# A nanobody against a DUF4783 domain

The binder covers a patch of strands, loops and one helix face on a DUF4783 domain-containing protein from an Acidobacteriota bacterium. Every structure and binding effect here is predicted by computation, not measured.

Target: MKLWTRVAFVMMLSVPLVASAQFRDLDAAMSNLERGFGSGDVDAIVAGISADDQVQLQFPSLTDKSGFFGRDQAAYFFDGLFNKVKPAGFERVKVQKVSSEGQYHITAKWTISTGDVTLHIVLRQKDGKWSVASVRSAD

Starting nanobody: QVQLQESGGGLVQAGGSLRLSCAASGSIVSIYLMGWYRQAPGKQRELVAVILDDETRYADSVKGRFTISRDNAKNTVYLQMDSLRPEDTAVYYCNANNIRRKGADYWGQGTQVTVSS

Folding the sequences together gives this model.
Amino acid sequence: MKLWTRVAFVMMLSVPLVASAQFRDLDAAMSNLERGFGSGDVDAIVAGISADDQVQLQFPSLTDKSGFFGRDQAAYFFDGLFNKVKPAGFERVKVQKVSSEGQYHITAKWTISTGDVTLHIVLRQKDGKWSVASVRSAD
Amino acid sequence: QVQLQESGGGLVQAGGSLRLSCAASGSIVSIYLMGWYRQAPGKQRELVAVILDDETRYADSVKGRFTISRDNAKNTVYLQMDSLRPEDTAVYYCNANNIRRKGADYWGQGTQVTVSS
């Protein structure tokens, strides 16, 4: 058992075993972002996109194809983008929970072939699952 | 608003070829992500091929066998399907996505492709 699991035992009434599903879902979403943007793993990013909604992708200095994409179309977008910019690293800078409506705003340093780019990523919870609602580069 | 009409589906033997057409009633321009999707009975709809401007992408299962193209003068997108297999049997849908506007995503009614063994 991990050290923080022992600390959480006081909080483990009826909730802890099932409550970790929400936290583990968020950890999985974060791991997928790190793998996806860090090494150019398109499948990892797409796994975090809802099949039922569009994701907003805005990379104005890197592509003129920014906009709104369905899950399968986002795979197309990232395949093209990653072949161009050659992802090499991803580091979380800030993770901010936005109110109780189940959003997290992530600021990250994204290392690509031309240097470091700041990413702003919004994760949104729907039907018990975290998904990527938007990704925007800030230059 | 864009209306899409597919044609060119039918019954074909394995190893054969078909060419699908998608005629658009409105102007499709370089910011429209045009695509072909398919749905087999009991399966989810899946992407087959997309084209945006002059860049194309294919599902791995059709790469090397299918070719998407567009003719801007005819406002039409094509899917050339060669070396057809029984697993290509599906309803094929044309899609137009104006990527600049959320929800500006238009679908045709589909055309049946049946590949007999």

Numbering is sequential along each chain. Mutations are always in the binder, and each step is compared with the running best, initially the starting nanobody.

## Step 1: K102W

Q: How does K102W change predicted binding?

A: It erodes it sharply, and we keep the starting design. In CDR3, K102 rests on target F68. With tryptophan, no reliable pose emerges; perhaps this spot needs a flexible, charged side chain.

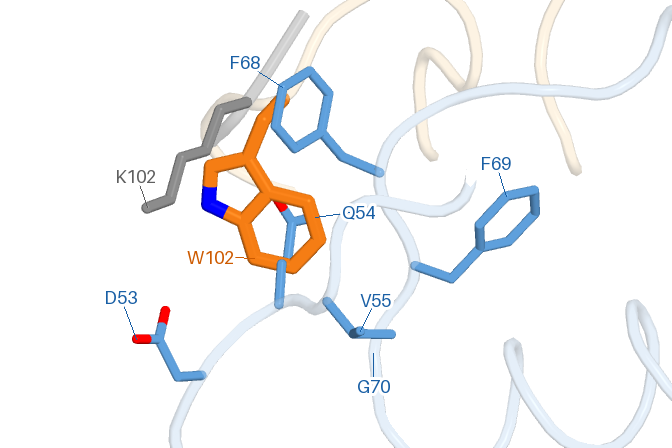
K102W overlaid on the earlier pose near target D53, Q54 and F68, with the old side chain gray, the new orange and target residues blue. Dashes in these pictures mark polar contacts in a single prediction; the text goes by what most predictions agree on, which may be fewer bonds.

## Step 2: Y32K, E55G, I99P

Q: What do Y32K, E55G and I99P do to affinity?

A: Predicted affinity decreases greatly, so none is kept. Y32 in CDR1 has no stable contact, E55 in CDR2 forms a salt bridge with target K65, and I99 in CDR3 pairs backbones with target F68. The variant has no dependable pose. Proline, lacking a backbone NH, is a plausible but unisolated cause.

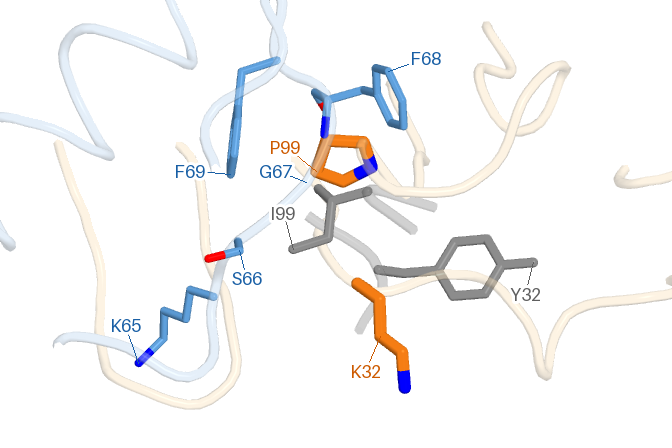
I99P and Y32K overlaid on the earlier pose, with target K65, F68 and F69.

## Step 3: E55D, D105Q

Q: Are E55D and D105Q likely to reinforce the interaction?

A: Yes, the prediction improves, and both carry forward. The shorter D55 gives up the salt bridge, only grazing target K65. In CDR3, D105 brushes target Q54, whereas Q105 hydrogen-bonds to target Q73. That bond may outweigh the loss, though neither mutation is tested alone.

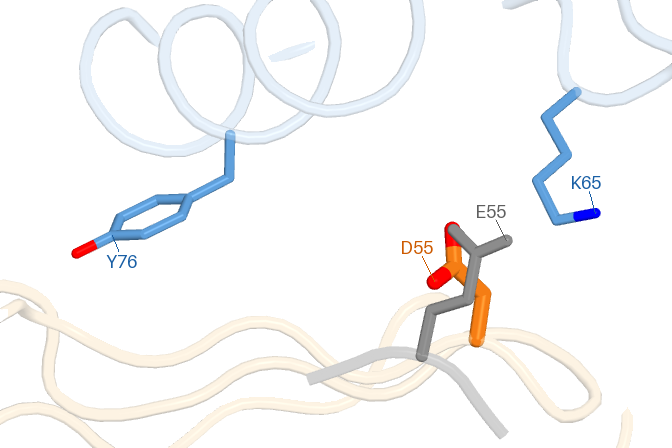
E55D beside target K65 and Y76.

## Step 4: I31T, R57Y, K102R

Q: Are I31T, R57Y and K102R an upgrade over the running best?

A: Yes, a predicted upgrade, and all are kept. Position 31 in CDR1 makes no lasting contact either way. In CDR2, R57 lies against target Y76, while the ring of Y57 also covers A75 and D79. R102 still rests on target F68, trading lysine's salt bridge with D53 and proximity to positive R124 for a hydrogen bond to the Q54 backbone. The credit cannot be divided.

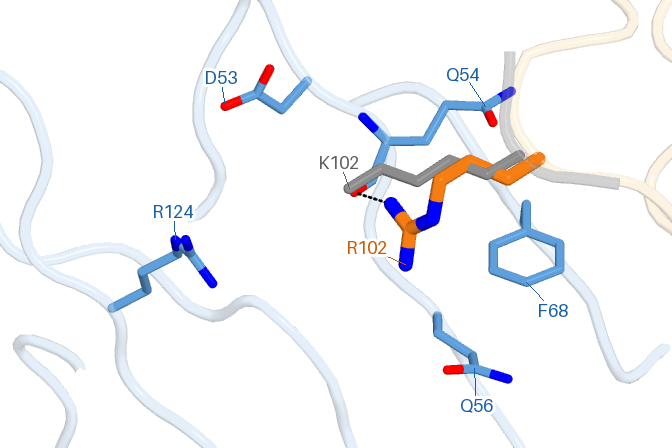
K102R among target D53, Q54, F68 and R124.

## Step 5: L33D, N97L, I99P

Q: Is the L33D, N97L, I99P variant affinity-enhancing, affinity-reducing or neutral?

A: Strongly affinity-reducing, by prediction, and we discard it. L33 in CDR1 nestles against target F69, Q73 and Y76; N97 in CDR3 hydrogen-bonds to Q73 and the F68 backbone. No trustworthy pose remains. A charge among aromatic rings, a lost amide or the proline could each be responsible.

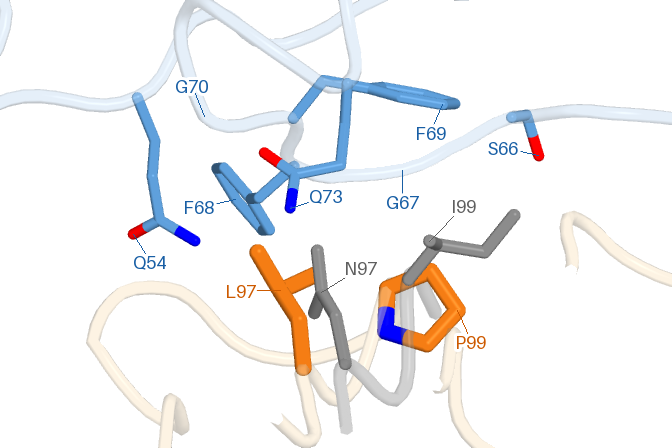
I99P and N97L near target F68, F69 and Q73.

## Step 6: V50F, D55Y

Q: How do V50F and D55Y change binding?

A: They erode predicted binding and are dropped. In CDR2, F50 extends valine's contact with target Y76 to D72 and Q73. D55, which in the running best touches target Y76 and salt-bridges K65, becomes a tyrosine that leaves K65, lies against Y76 and G80, and hydrogen-bonds to D79. Wider contact may not repay the lost charge pair.

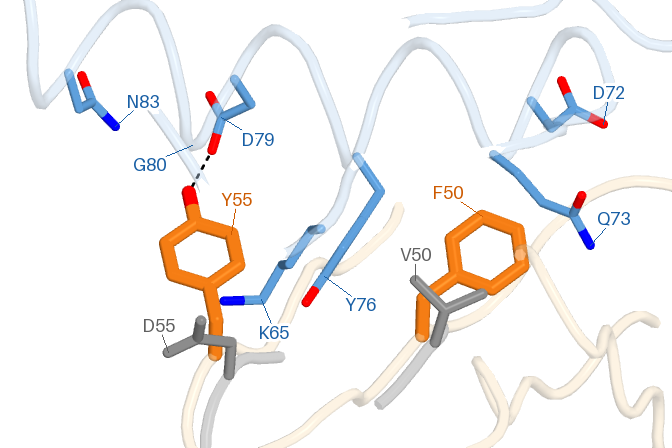
D55Y and V50F with target K65, Q73, Y76 and D79.

## Step 7: L52V, N97L, Q105L

Q: What effect do L52V, N97L and Q105L have on affinity?

A: Computed affinity falls steeply, and the running best stands. In CDR2, V52 touches target Y76 in place of K65. The leucines at 97 and 105 cannot replace the amides' hydrogen bonds, and binder N95 also loses its bond to target Q73. We infer that Q73 needs polar partners.

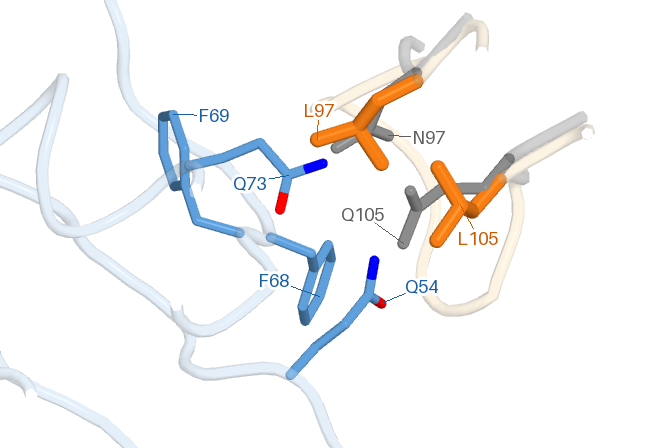
N97L and Q105L around target F68 and Q73.

## Step 8: L33F, R102L

Q: Are L33F and R102L likely to reinforce the interaction?

A: No, they are predicted to undermine it severely, so we keep neither. F33 loses leucine's contact with target Y76, and framework Y37 loses its hydrogen bond to target Q73, suggesting the ring fits poorly. L102 touches target Q54 and F68 but lacks arginine's hydrogen bond.

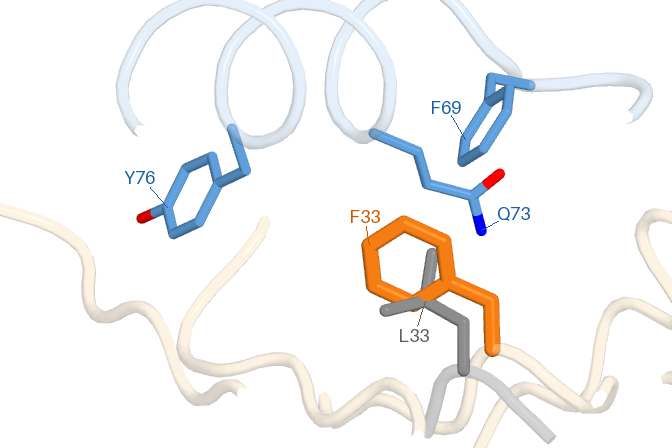
L33F against target F69, Q73 and Y76.

## Step 9: R100Q

Q: Is R100Q an upgrade over the running best?

A: No, it is a predicted sideways move, and arginine stays. In CDR3, R100 hydrogen-bonds to the target backbone at D64 and S66; glutamine keeps only the S66 bond. The charge and the D64 bond seem dispensable.

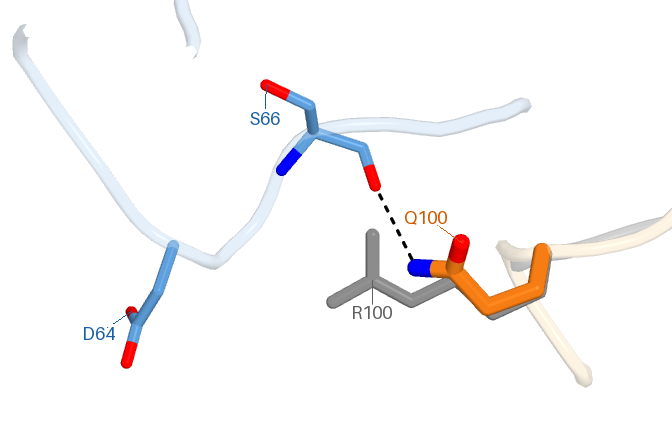
R100Q beside target D64 and S66.

## Step 10: L33F, I99T, R102Q

Q: How would you classify the L33F, I99T, R102Q variant?

A: As heavily affinity-reducing in the model, so it is set aside. F33 again misses target Y76, and binder Y37 and Q105 both release target Q73. T99 keeps the backbone pairing and adds a bond to the target's S66 backbone, but leaves K65. Q102 loses the bond to target Q54. These losses may add up.

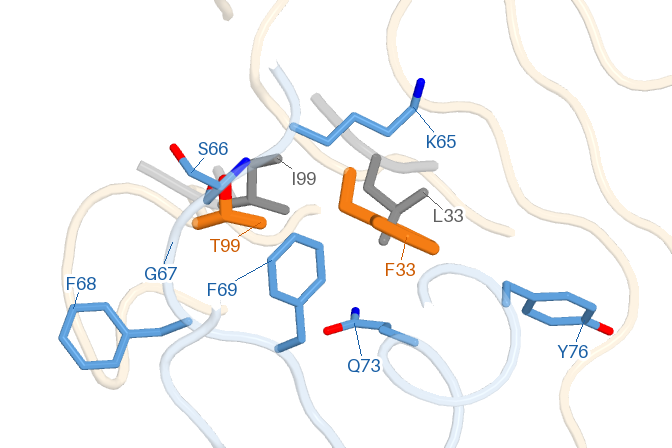
I99T and L33F with target S66, F68, F69 and Y76.

## Step 11: V29G

Q: How does V29G change binding?

A: It boosts predicted binding and joins the running best. Neither residue at this CDR1 position holds a target contact, so the effect appears indirect. Binder L52 gains contact with target Y76, and N97 a hydrogen bond to target Q54. Glycine may let the loops settle differently.

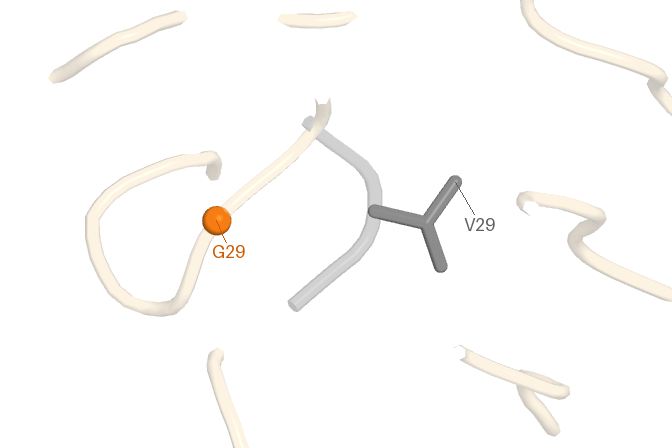
V29G, with the old binder overlaid on the new pose and no target residue close enough to draw.

## Step 12: Y57H, N97G, R102H

Q: What happens to affinity with Y57H, N97G and R102H?

A: Modelled affinity drops far, and none is retained. H57 gains a hydrogen bond to target D79 but leaves A75, while H102 loses the bond to target Q54. G97 abandons asparagine's links to target Q54, Q73 and F68, plausibly the costliest change.

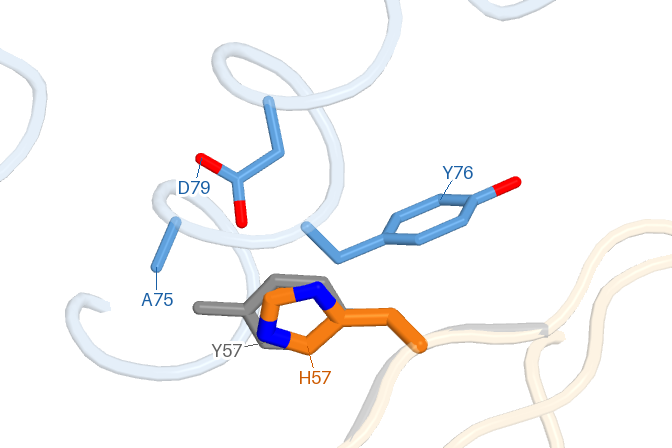
Y57H by target A75, Y76 and D79, with the old binder overlaid on the new pose.

## Step 13: I99Y, R102W

Q: Are I99Y and R102W likely to reinforce the interaction?

A: No, they likely undermine it, and both are dropped. Y99 preserves isoleucine's contacts and adds target S66. W102 rests on target F68, but both it and N97 lose their hydrogen bonds to Q54, which may explain the predicted decline.

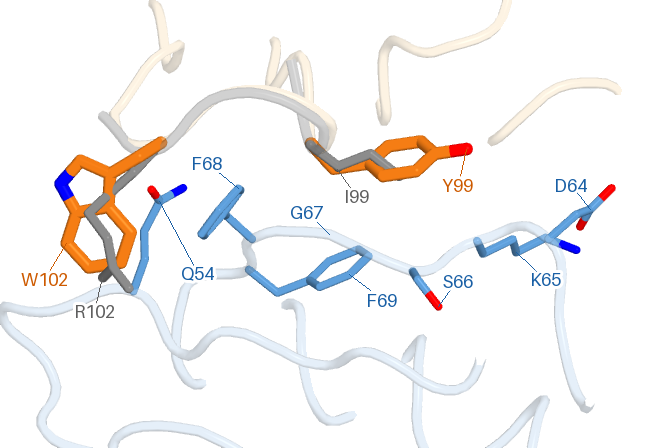
I99Y and R102W with target Q54, S66, F68 and F69.

## Step 14: I99N

Q: Is I99N an upgrade over the running best?

A: No, it is a large predicted downgrade, so isoleucine stays. Asparagine keeps the backbone pairing with target F68 but loses the packing against K65 and F69, and neighbouring R100 loses its hydrogen bonds. Salt bridges gained by binder D55 and R102 do not compensate. This lone mutation suggests that nonpolar packing anchors the loop.

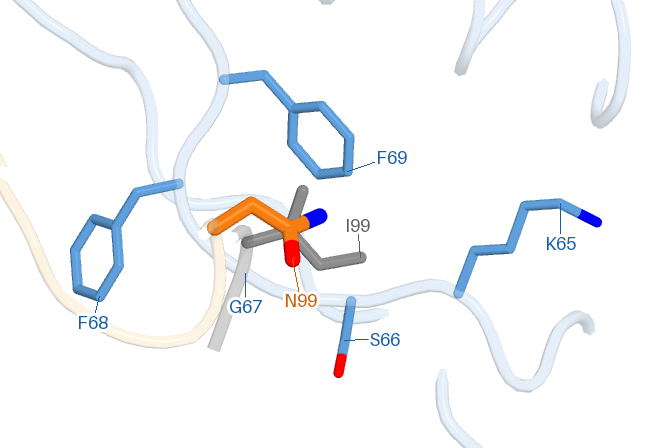
I99N beside target K65, F68 and F69.

## Step 15: N95V, N97I, I99V

Q: Is the N95V, N97I, I99V variant enhancing, reducing or neutral?

A: Sharply affinity-reducing, as computed, and not carried forward. Both CDR3 asparagines that hydrogen-bond to target Q73 become nonpolar, and the side chain against target F69 shrinks. No convincing pose forms, perhaps because Q73 loses those partners.

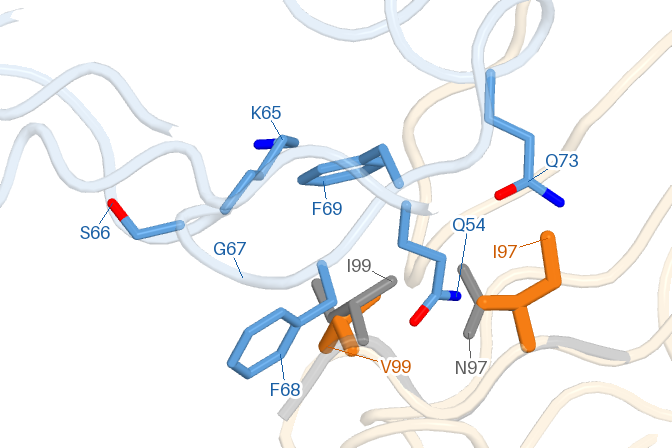
I99V and N97I overlaid on the earlier pose, with target F68, F69 and Q73.

## Step 16: L33F, N95A, R100L

Q: How do L33F, N95A and R100L change binding?

A: They erode predicted binding greatly and are rejected. F33 once more misses target Y76, and binder Y37 loses its bond to Q73. A95 also releases target Q73, while L100 merely brushes target S66 and F68. Stripping so much hydrogen bonding is a likely cause.

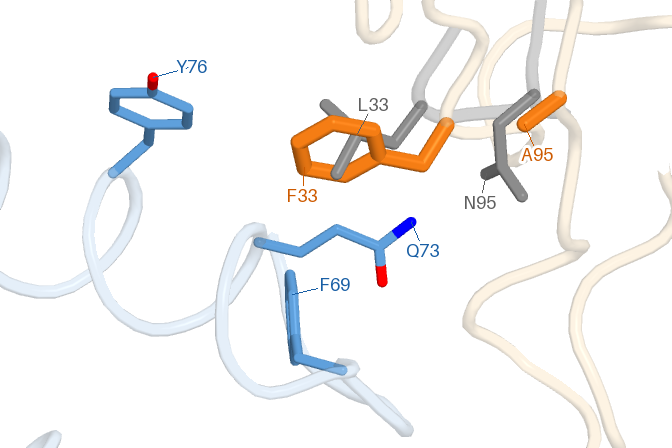
L33F and N95A with target F69, Q73 and Y76.

## The resulting design

The overall best comes from step 11 and carries V29G, I31T, E55D, R57Y, K102R and D105Q. It is predicted to bind far better than the start, with a confidently modelled interface.

Final nanobody: QVQLQESGGGLVQAGGSLRLSCAASGSIGSTYLMGWYRQAPGKQRELVAVILDDDTYYADSVKGRFTISRDNAKNTVYLQMDSLRPEDTAVYYCNANNIRRRGAQYWGQGTQVTVSS

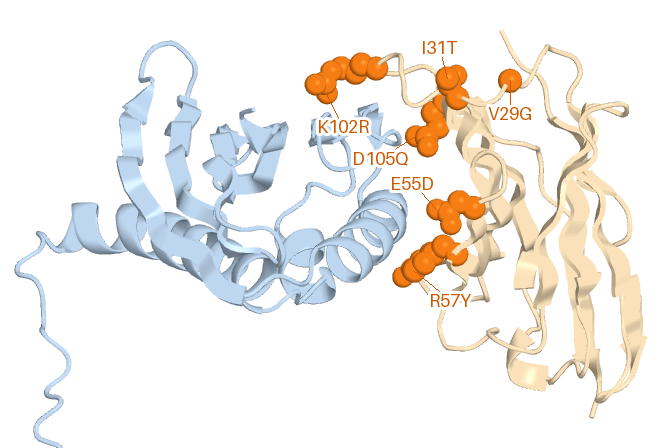
The final complex, target pale blue and binder pale orange, with side chains that differ from the start as orange spheres.

## What this target wants

The predictions favor polar partners around target Q73: binder Y37, N95, N97 and Q105. They favor aliphatic packing beside it, with L33 against target F69 and Y76, and I99 against K65 and F69 while pairing backbones with F68.

Along the target helix, they favor binder L47 on D72, V50, L52 and D55 around Y76, and a tyrosine at 57. Arginine at 102 suits target Q54 and F68, position 100 accepts arginine or glutamine, and glycine at 29 helps from a distance.

They disfavor asparagine at 99 and tryptophan at 102. From combined mutations only, they also caution against proline at 99, phenylalanine at 33, paired aromatics at 50 and 55, and nonpolar replacements for the amides around target Q73.